Tuning a nanobody against a bacterial acetyltransferase

A glutamine, polar among hydrophobic neighbors, sits on a strand at this site on a bacterial acetyltransferase family protein. Nearby lie an acidic helix and loops. The binder is a nanobody, whose three binding loops are called CDR1, CDR2 and CDR3.

Target sequence: MNLKIEIVNTQKAIDTCIDIRRQVFIVEQNVSPEEEADDLESIATHFLAYVDEIPAGTARLVKINNNLAQIGMVAVLKDHRNKNIGKLLMKEVISHAEKTGIKYLILGSQSYVVGFYEKFGFKAYGKEFADAGIPHYMMRLELCEAGMSKQKLFISVL

Starting nanobody: QVQLQESGGGLVQAGGSLRLSCAASGSNFIVLIMGWYRQAPGKEREFVAGIRLRGKTNYADSVKGRFTISRDNAKNTVYLQMNSLKPEDTAVYYCAVKAYVVPPPGLSGPKILDYWGQGTQVTVSS

Predicted starting complex, target first:
Amino acid sequence: MNLKIEIVNTQKAIDTCIDIRRQVFIVEQNVSPEEEADDLESIATHFLAYVDEIPAGTARLVKINNNLAQIGMVAVLKDHRNKNIGKLLMKEVISHAEKTGIKYLILGSQSYVVGFYEKFGFKAYGKEFADAGIPHYMMRLELCEAGMSKQKLFISVL
Amino acid sequence: QVQLQESGGGLVQAGGSLRLSCAASGSNFIVLIMGWYRQAPGKEREFVAGIRLRGKTNYADSVKGRFTISRDNAKNTVYLQMNSLKPEDTAVYYCAVKAYVVPPPGLSGPKILDYWGQGTQVTVSS
Repeated sequence: MNLKIEIVNTQKAIDTCIDIRRQVFIVEQNVSPEEEADDLESIATHFLAYVDEIPAGTARLVKINNNLAQIGMVAVLKDHRNKNIGKLLMKEVISHAEKTGIKYLILGSQSYVVGFYEKFGFKAYGKEFADAGIPHYMMRLELCEAGMSKQKLFISVL
Repeated sequence: QVQLQESGGGLVQAGGSLRLSCAASGSNFIVLIMGWYRQAPGKEREFVAGIRLRGKTNYADSVKGRFTISRDNAKNTVYLQMNSLKPEDTAVYYCAVKAYVVPPPGLSGPKILDYWGQGTQVTVSS
């Protein structure tokens, strides 16, 4: 089994990401699609996961400002679950955010999935809320800037 | 939240020009679409011009060739350059913004919301 995650930037590959989201969220979970998505999708970073060269999962990263980005639309096709694809997607998204200087990552988690994101260091904040009739928490992860705070501390001690 | 500040209205003679501006401010938002609507006395509010995040524009037929919309993404500001003004352009002009917003924790997740300005009067004398 060959697992691969890549950032995609062609419209065809982005459409594949959107199709995976539609299959998971609309067909399986009966959740309405996000309105006005086209403009947001054009500025987002899209991650596509493959199992043996077959599209199997996706995640989306939206830079809100220079310090804050939002992870969303994490979806793994039913036939490819229990293969750690969600974990690999999260690792790649977090790694990319670190490399590009993002300080905070946020996401909305269904309440029963909070434990999955906690394994990556995310912490729930604020009160539970309903989104499309499903209980959710916002979750946040603070990232270290690549080497900067450690280098500043090291220089100060010297 | 997002607040809108409109400016640039006033009185002008037919054939003259005005430039409207609208600045969006607040925290943790991305402006997706900015635009202008207008409402003349006794008439329905109507679309004038819009501009998307990546710069694609759309104009009402009645203003094509005379009005130019533009945006400065660094300032979150939209401009409407109105040339060759006619008495029929007399209206209250409303800034409209569609934004992706991260609300305060505990209310909801990030969502797309619409915001409207208070309106600015444009009067074109004959």

Numbering runs sequentially along each chain, without an antibody scheme. Every structure and every change in binding described here comes from computation, not measurement. Mutations are always in the nanobody, and each variant is compared with the reference, the best design so far.

1. What does Y100T do in CDR3, where Tyr100 lies against the target's Leu40 and Ile64 and hydrogen-bonds to that glutamine, Gln70? It is predicted to be severely damaging, and the reference stays. The model cannot place the binder reliably. Threonine keeps a hydroxyl but is probably too short to reach these partners.

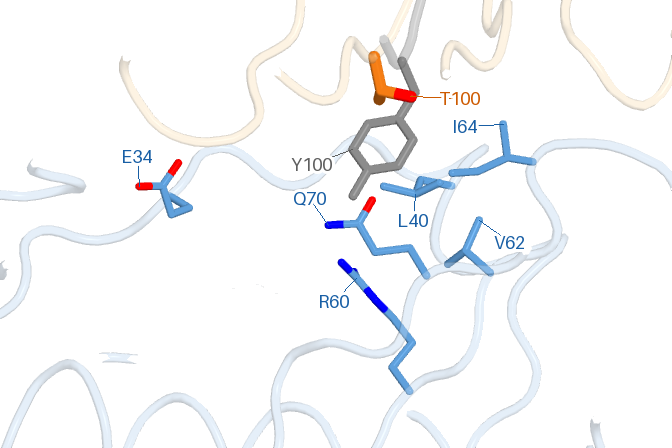
Y100T, with the old side chain in gray, the new in orange, and target residues including Leu40, Ile64 and Gln70 in blue. The close-ups each come from a single predicted structure, whose polar contacts are dashed; the text counts only contacts that most of the models share.

2. How does R52Y/G109A fare, when Arg52 in CDR2 forms a salt bridge with the target's Asp39 and Gly109 in CDR3 grazes its Phe129 and Met138? The variant scores below the reference and is dropped. Tyr52 still touches Asp39, and Ala109 meets Phe129. Losing the charge pair is a plausible cause, though the two mutations cannot be separated.

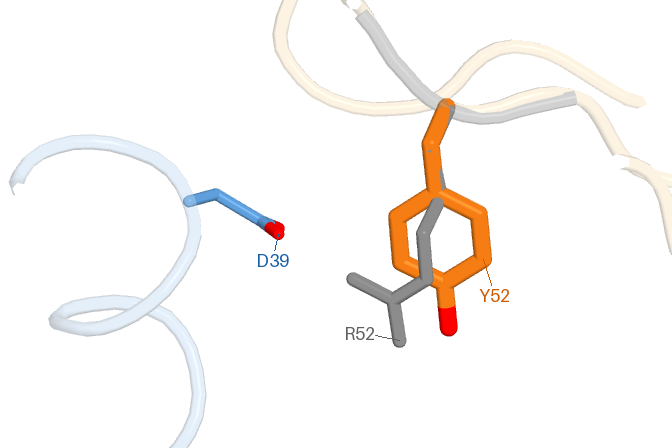
R52Y beside the target's Asp39.

3. Does L53I matter in CDR2, where Leu53 rests on the target's helix at Ile43? Predicted binding is improved, and this becomes the reference. Ile53 keeps that contact, while the binder's Tyr100 gains one with the target's Val62. Branching nearer the backbone may seat the binder a little differently.

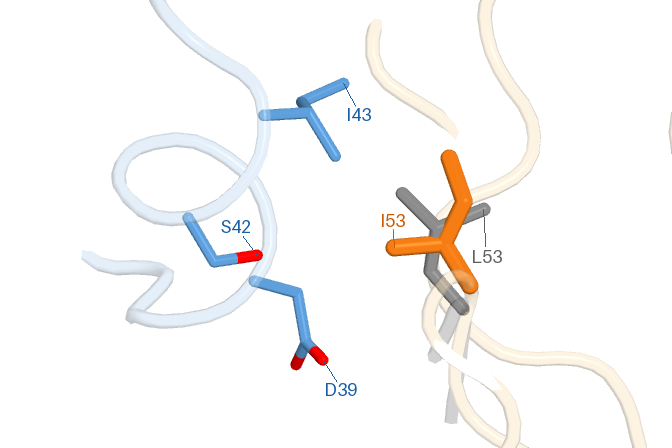
L53I with the target's Asp39, Ser42 and Ile43.

4. What follows from K98E/P105N in CDR3, where Lys98 now has no consistent partner and Pro105 leans on the target's Tyr125? The pair is computed to be favorable, and both are carried forward. Glu98 lies near the target's similarly charged Asp39, and Asn105 only brushes Tyr125 and Gly126, which hardly explains a gain. Elsewhere, the binder's Ile53 reaches Asp39 and its Leu107 reaches Lys127, so a shift in the loops may be responsible.

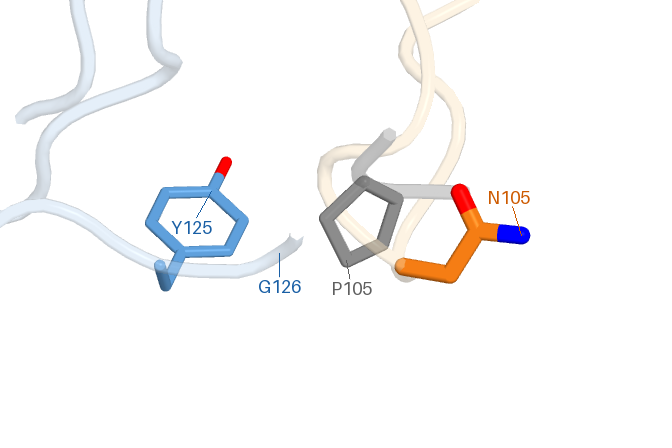
P105N next to the target's Tyr125 and Gly126.

5. What about S108I, at a CDR3 serine that skims the target's Phe129 and Met138? It is predicted to be tolerated, with no gain, so the reference stands. Isoleucine touches the same pair just as lightly, and the binder's Ile53 loses its Asp39 contact. The extra hydrophobic bulk apparently finds little to bury itself against.

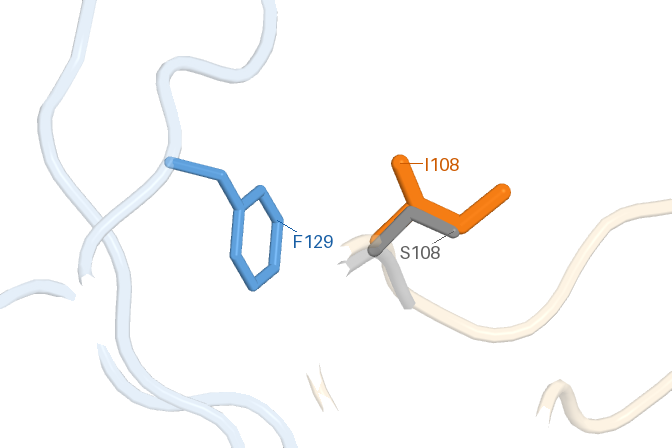
S108I near the target's Phe129.

6. What happens with L32R in CDR1, where Leu32 sits against the target's Asp39 and Leu40? The variant is far less likely to bind, by the model, and is discarded. Arg32 makes only glancing contact with Asp38 and Asp39. The binder's Tyr100 also loses Val62, and its Pro110 loses Gln70 and Met138. Despite the nearby acids, this spot seems to suit a compact hydrophobic side chain.

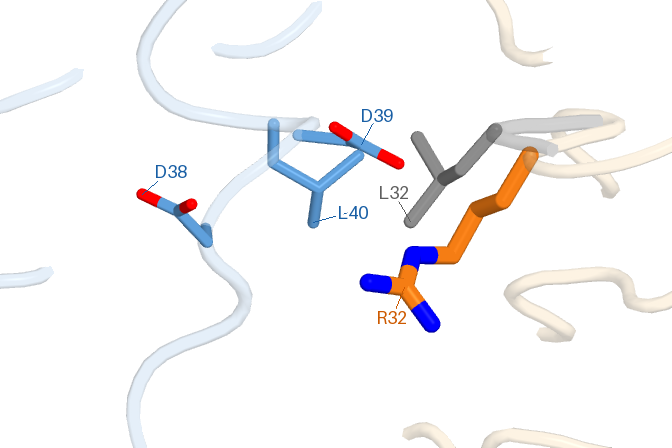
L32R with the target's Asp38, Asp39 and Leu40.

7. How does G106L affect CDR3, where the backbone of Gly106 hydrogen-bonds to the backbone of the target's Lys127? Predicted binding is reduced, so glycine stays. Leu106 contacts the target's Tyr125 and Gly126, but the hydrogen bond disappears, as does the contact between the binder's Leu107 and Lys127. A side chain here may keep the two backbones apart.

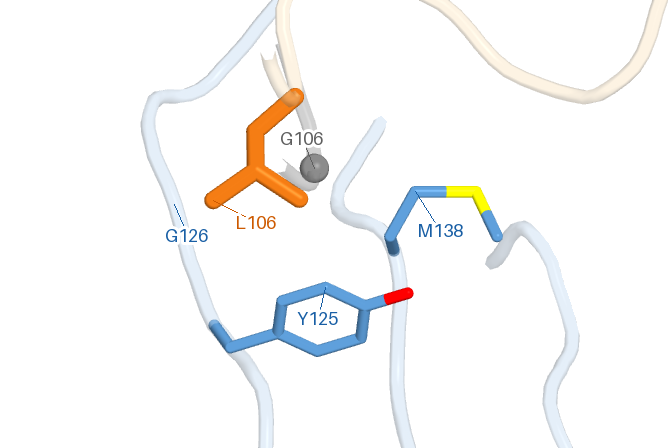
G106L with the target's Tyr125, Gly126 and Met138.

8. What does R54K change in CDR2, where Arg54 touches the target's Ser42 and hydrogen-bonds to its backbone? Predicted binding is essentially unchanged, and the reference is retained. Lys54 keeps the contact without the hydrogen bond, which suggests that this bond contributes little.

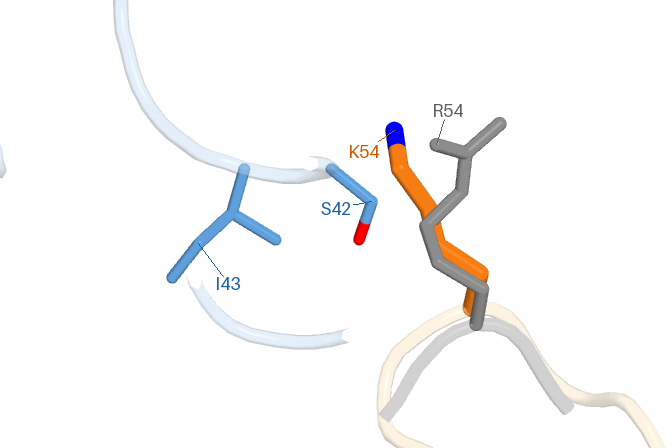
R54K beside the target's Ser42 and Ile43.

9. How does G106Y compare, placing an aromatic ring on the glycine that pairs with the target's Lys127? It is computed to be unfavorable and is set aside. Tyr106 meets the target's Tyr125, but both the backbone bond and the binder's Leu107 contact with Lys127 are lost. Two different side chains give the same pattern, suggesting that glycine's small size or flexibility permits the close approach.

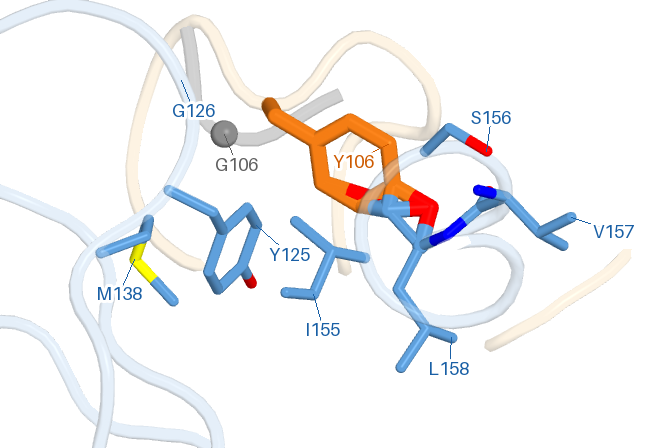
G106Y with target residues including Tyr125, Gly126 and Met138.

10. What comes of P110D in CDR3, where Pro110 nestles against the target's Glu35, Gln70 and Met138? The variant scores far below the reference and is dropped. Asp110 finds no lasting partner. The binder's Arg54 gains the target's Ile43, but Asn28 loses its hydrogen bond to Asn65, Tyr100 loses Val62, and Val102 loses Ile106. Proline probably shapes the loop and supplies a nonpolar surface, whereas aspartate brings negative charge toward Glu35.

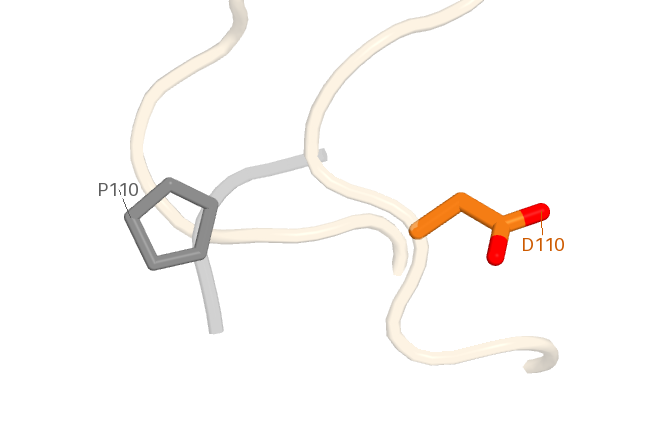
P110D, with the old binder laid onto the new pose.

11. What is the effect of G109L, at the CDR3 glycine that only grazes the target's Phe129 and Met138? It is predicted to be advantageous and becomes the reference. Leu109 lies against the target's Gly108, Phe129 and Asp131. The binder's Lys111 gains a salt bridge to Asp131, and its Ile112 a backbone hydrogen bond to Glu35. Leucine likely fills vacant space and steadies the adjoining loop.

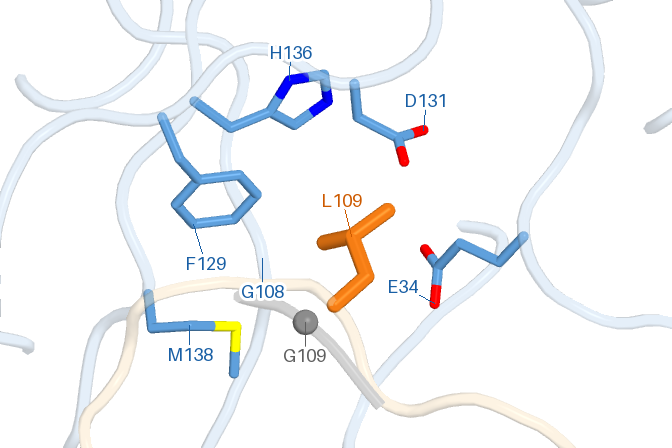
G109L among target residues including Gly108, Phe129 and Asp131.

12. Where does L32G/N105H lead, given that Leu32 contacts the target's Asp39 and Leu40 while Asn105 just brushes its Gly126? Predicted binding is sharply reduced, and neither mutation is kept. No dependable pose emerges. Removing leucine's nonpolar bulk would fit the L32R result, but the histidine may also contribute.

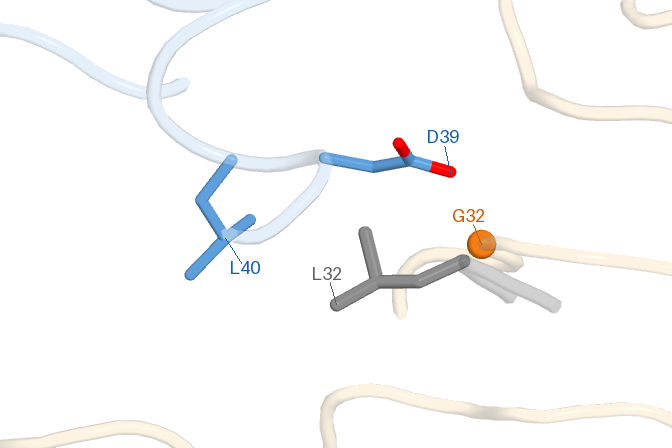
L32G beside the target's Asp39 and Leu40.

13. What does N28G do in CDR1, where Asn28 hydrogen-bonds to the target's Asn65 and touches its Leu68? The variant scores about level with the reference, which stays. Gly28 gives up both contacts and merely skims the target's Ile64. These interactions appear dispensable, or perhaps added flexibility offsets their loss.

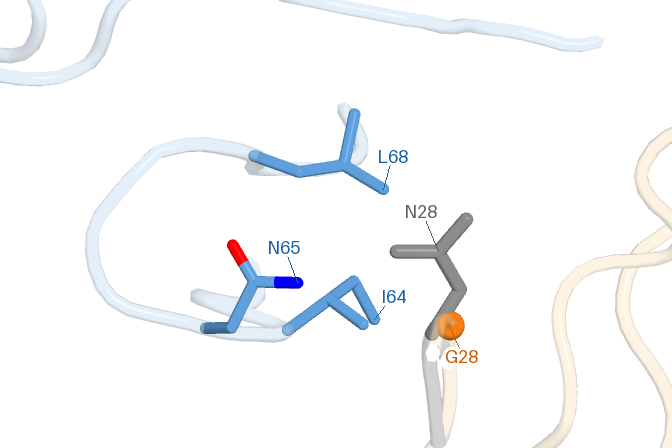
N28G with the target's Ile64, Asn65 and Leu68.

14. How does Y100R fare, now that Tyr100 touches the target's Glu35, Leu40, Val62 and Ile64 and hydrogen-bonds to Gln70? It is computed to be strongly unfavorable, so tyrosine remains. Arg100 keeps Leu40 and the Gln70 bond but loses the other contacts and approaches the target's positively charged Arg60. The binder's Lys111 also loses its salt bridge. Reaching Gln70 seems insufficient without a ring covering the hydrophobic patch.

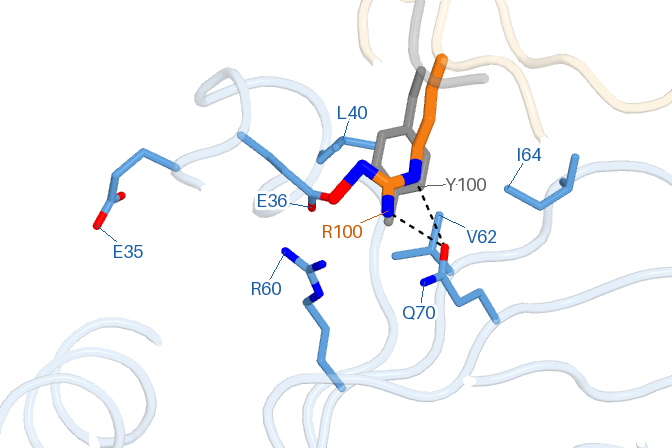
Y100R among target residues including Leu40, Arg60 and Gln70.

15. What about F29Y/Y100W, which changes a CDR1 phenylalanine grazing the target's Ile64 along with that same tyrosine? The variant is less likely to bind, by the model, and is not kept. Tyr29 still only grazes Ile64. Trp100 covers the target's Leu40, Val62, Ile64 and Gln70, but lacks the hydrogen bond and the Glu35 contact. The bonds from the binder's Lys111 and Ile112 also vanish. The larger ring may displace CDR3, although Tyr29 cannot be ruled out.

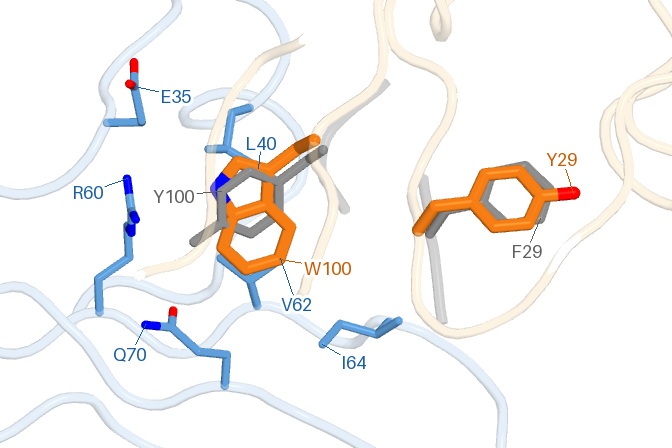
Y100W and F29Y, with target residues including Leu40, Val62, Ile64 and Gln70.

16. What results from I30E/L109I, where Ile30 in CDR1 touches the target's Ile43 and Ile64, and Leu109 its Gly108, Phe129 and Asp131? The pair is predicted to be highly damaging, and the reference holds. The model settles on no trustworthy arrangement. Burying a charge between two isoleucines is probably costly, but the altered branching at position 109 could matter too.

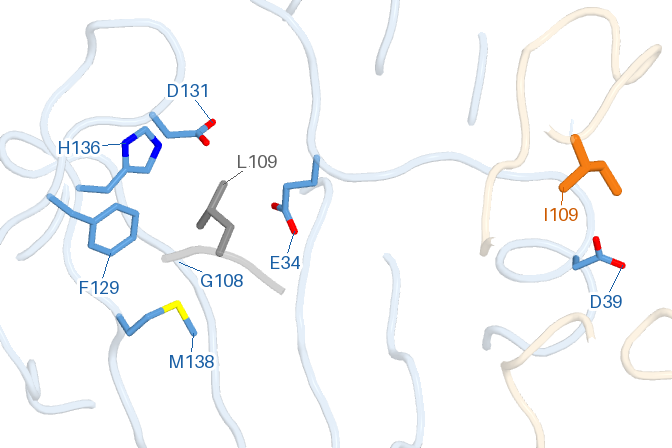
L109I, laid onto the earlier design's pose, with target residues including Gly108, Phe129 and Asp131.

The best design overall is variant 11, carrying L53I/K98E/P105N/G109L. Its predicted binding is far better than that of the starting nanobody, and its interface is modelled with confidence.

Final nanobody: QVQLQESGGGLVQAGGSLRLSCAASGSNFIVLIMGWYRQAPGKEREFVAGIRIRGKTNYADSVKGRFTISRDNAKNTVYLQMNSLKPEDTAVYYCAVEAYVVPPNGLSLPKILDYWGQGTQVTVSS

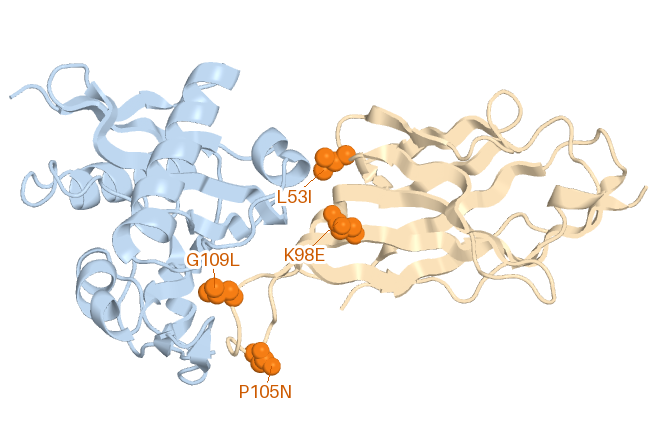
The final complex, with the target in pale blue, the binder in pale orange, and side chains that differ from the start as orange spheres.

For this target, the predictions favor tyrosine at binder position 100, covering the target's Leu40, Val62 and Ile64 while hydrogen-bonding to Gln70. Along the target's helix, they favor hydrophobic side chains: leucine at 32, isoleucine at 53 and probably isoleucine at 30. Arg52 also seems worth keeping opposite the target's Asp39, though it was never changed alone.

In CDR3, they favor glycine at 106 for backbone pairing with the target's Lys127, leucine at 109 against its Phe129, and proline at 110 against its Gln70 and Met138. Glu98 and Asn105 are supported only as a pair, while binder positions 28, 54 and 108 each tolerate the one substitution tried. The predictions argue against adding charge at the binder's nonpolar contacts, even near an opposite charge, shrinking Tyr100, or putting bulk where the two backbones meet.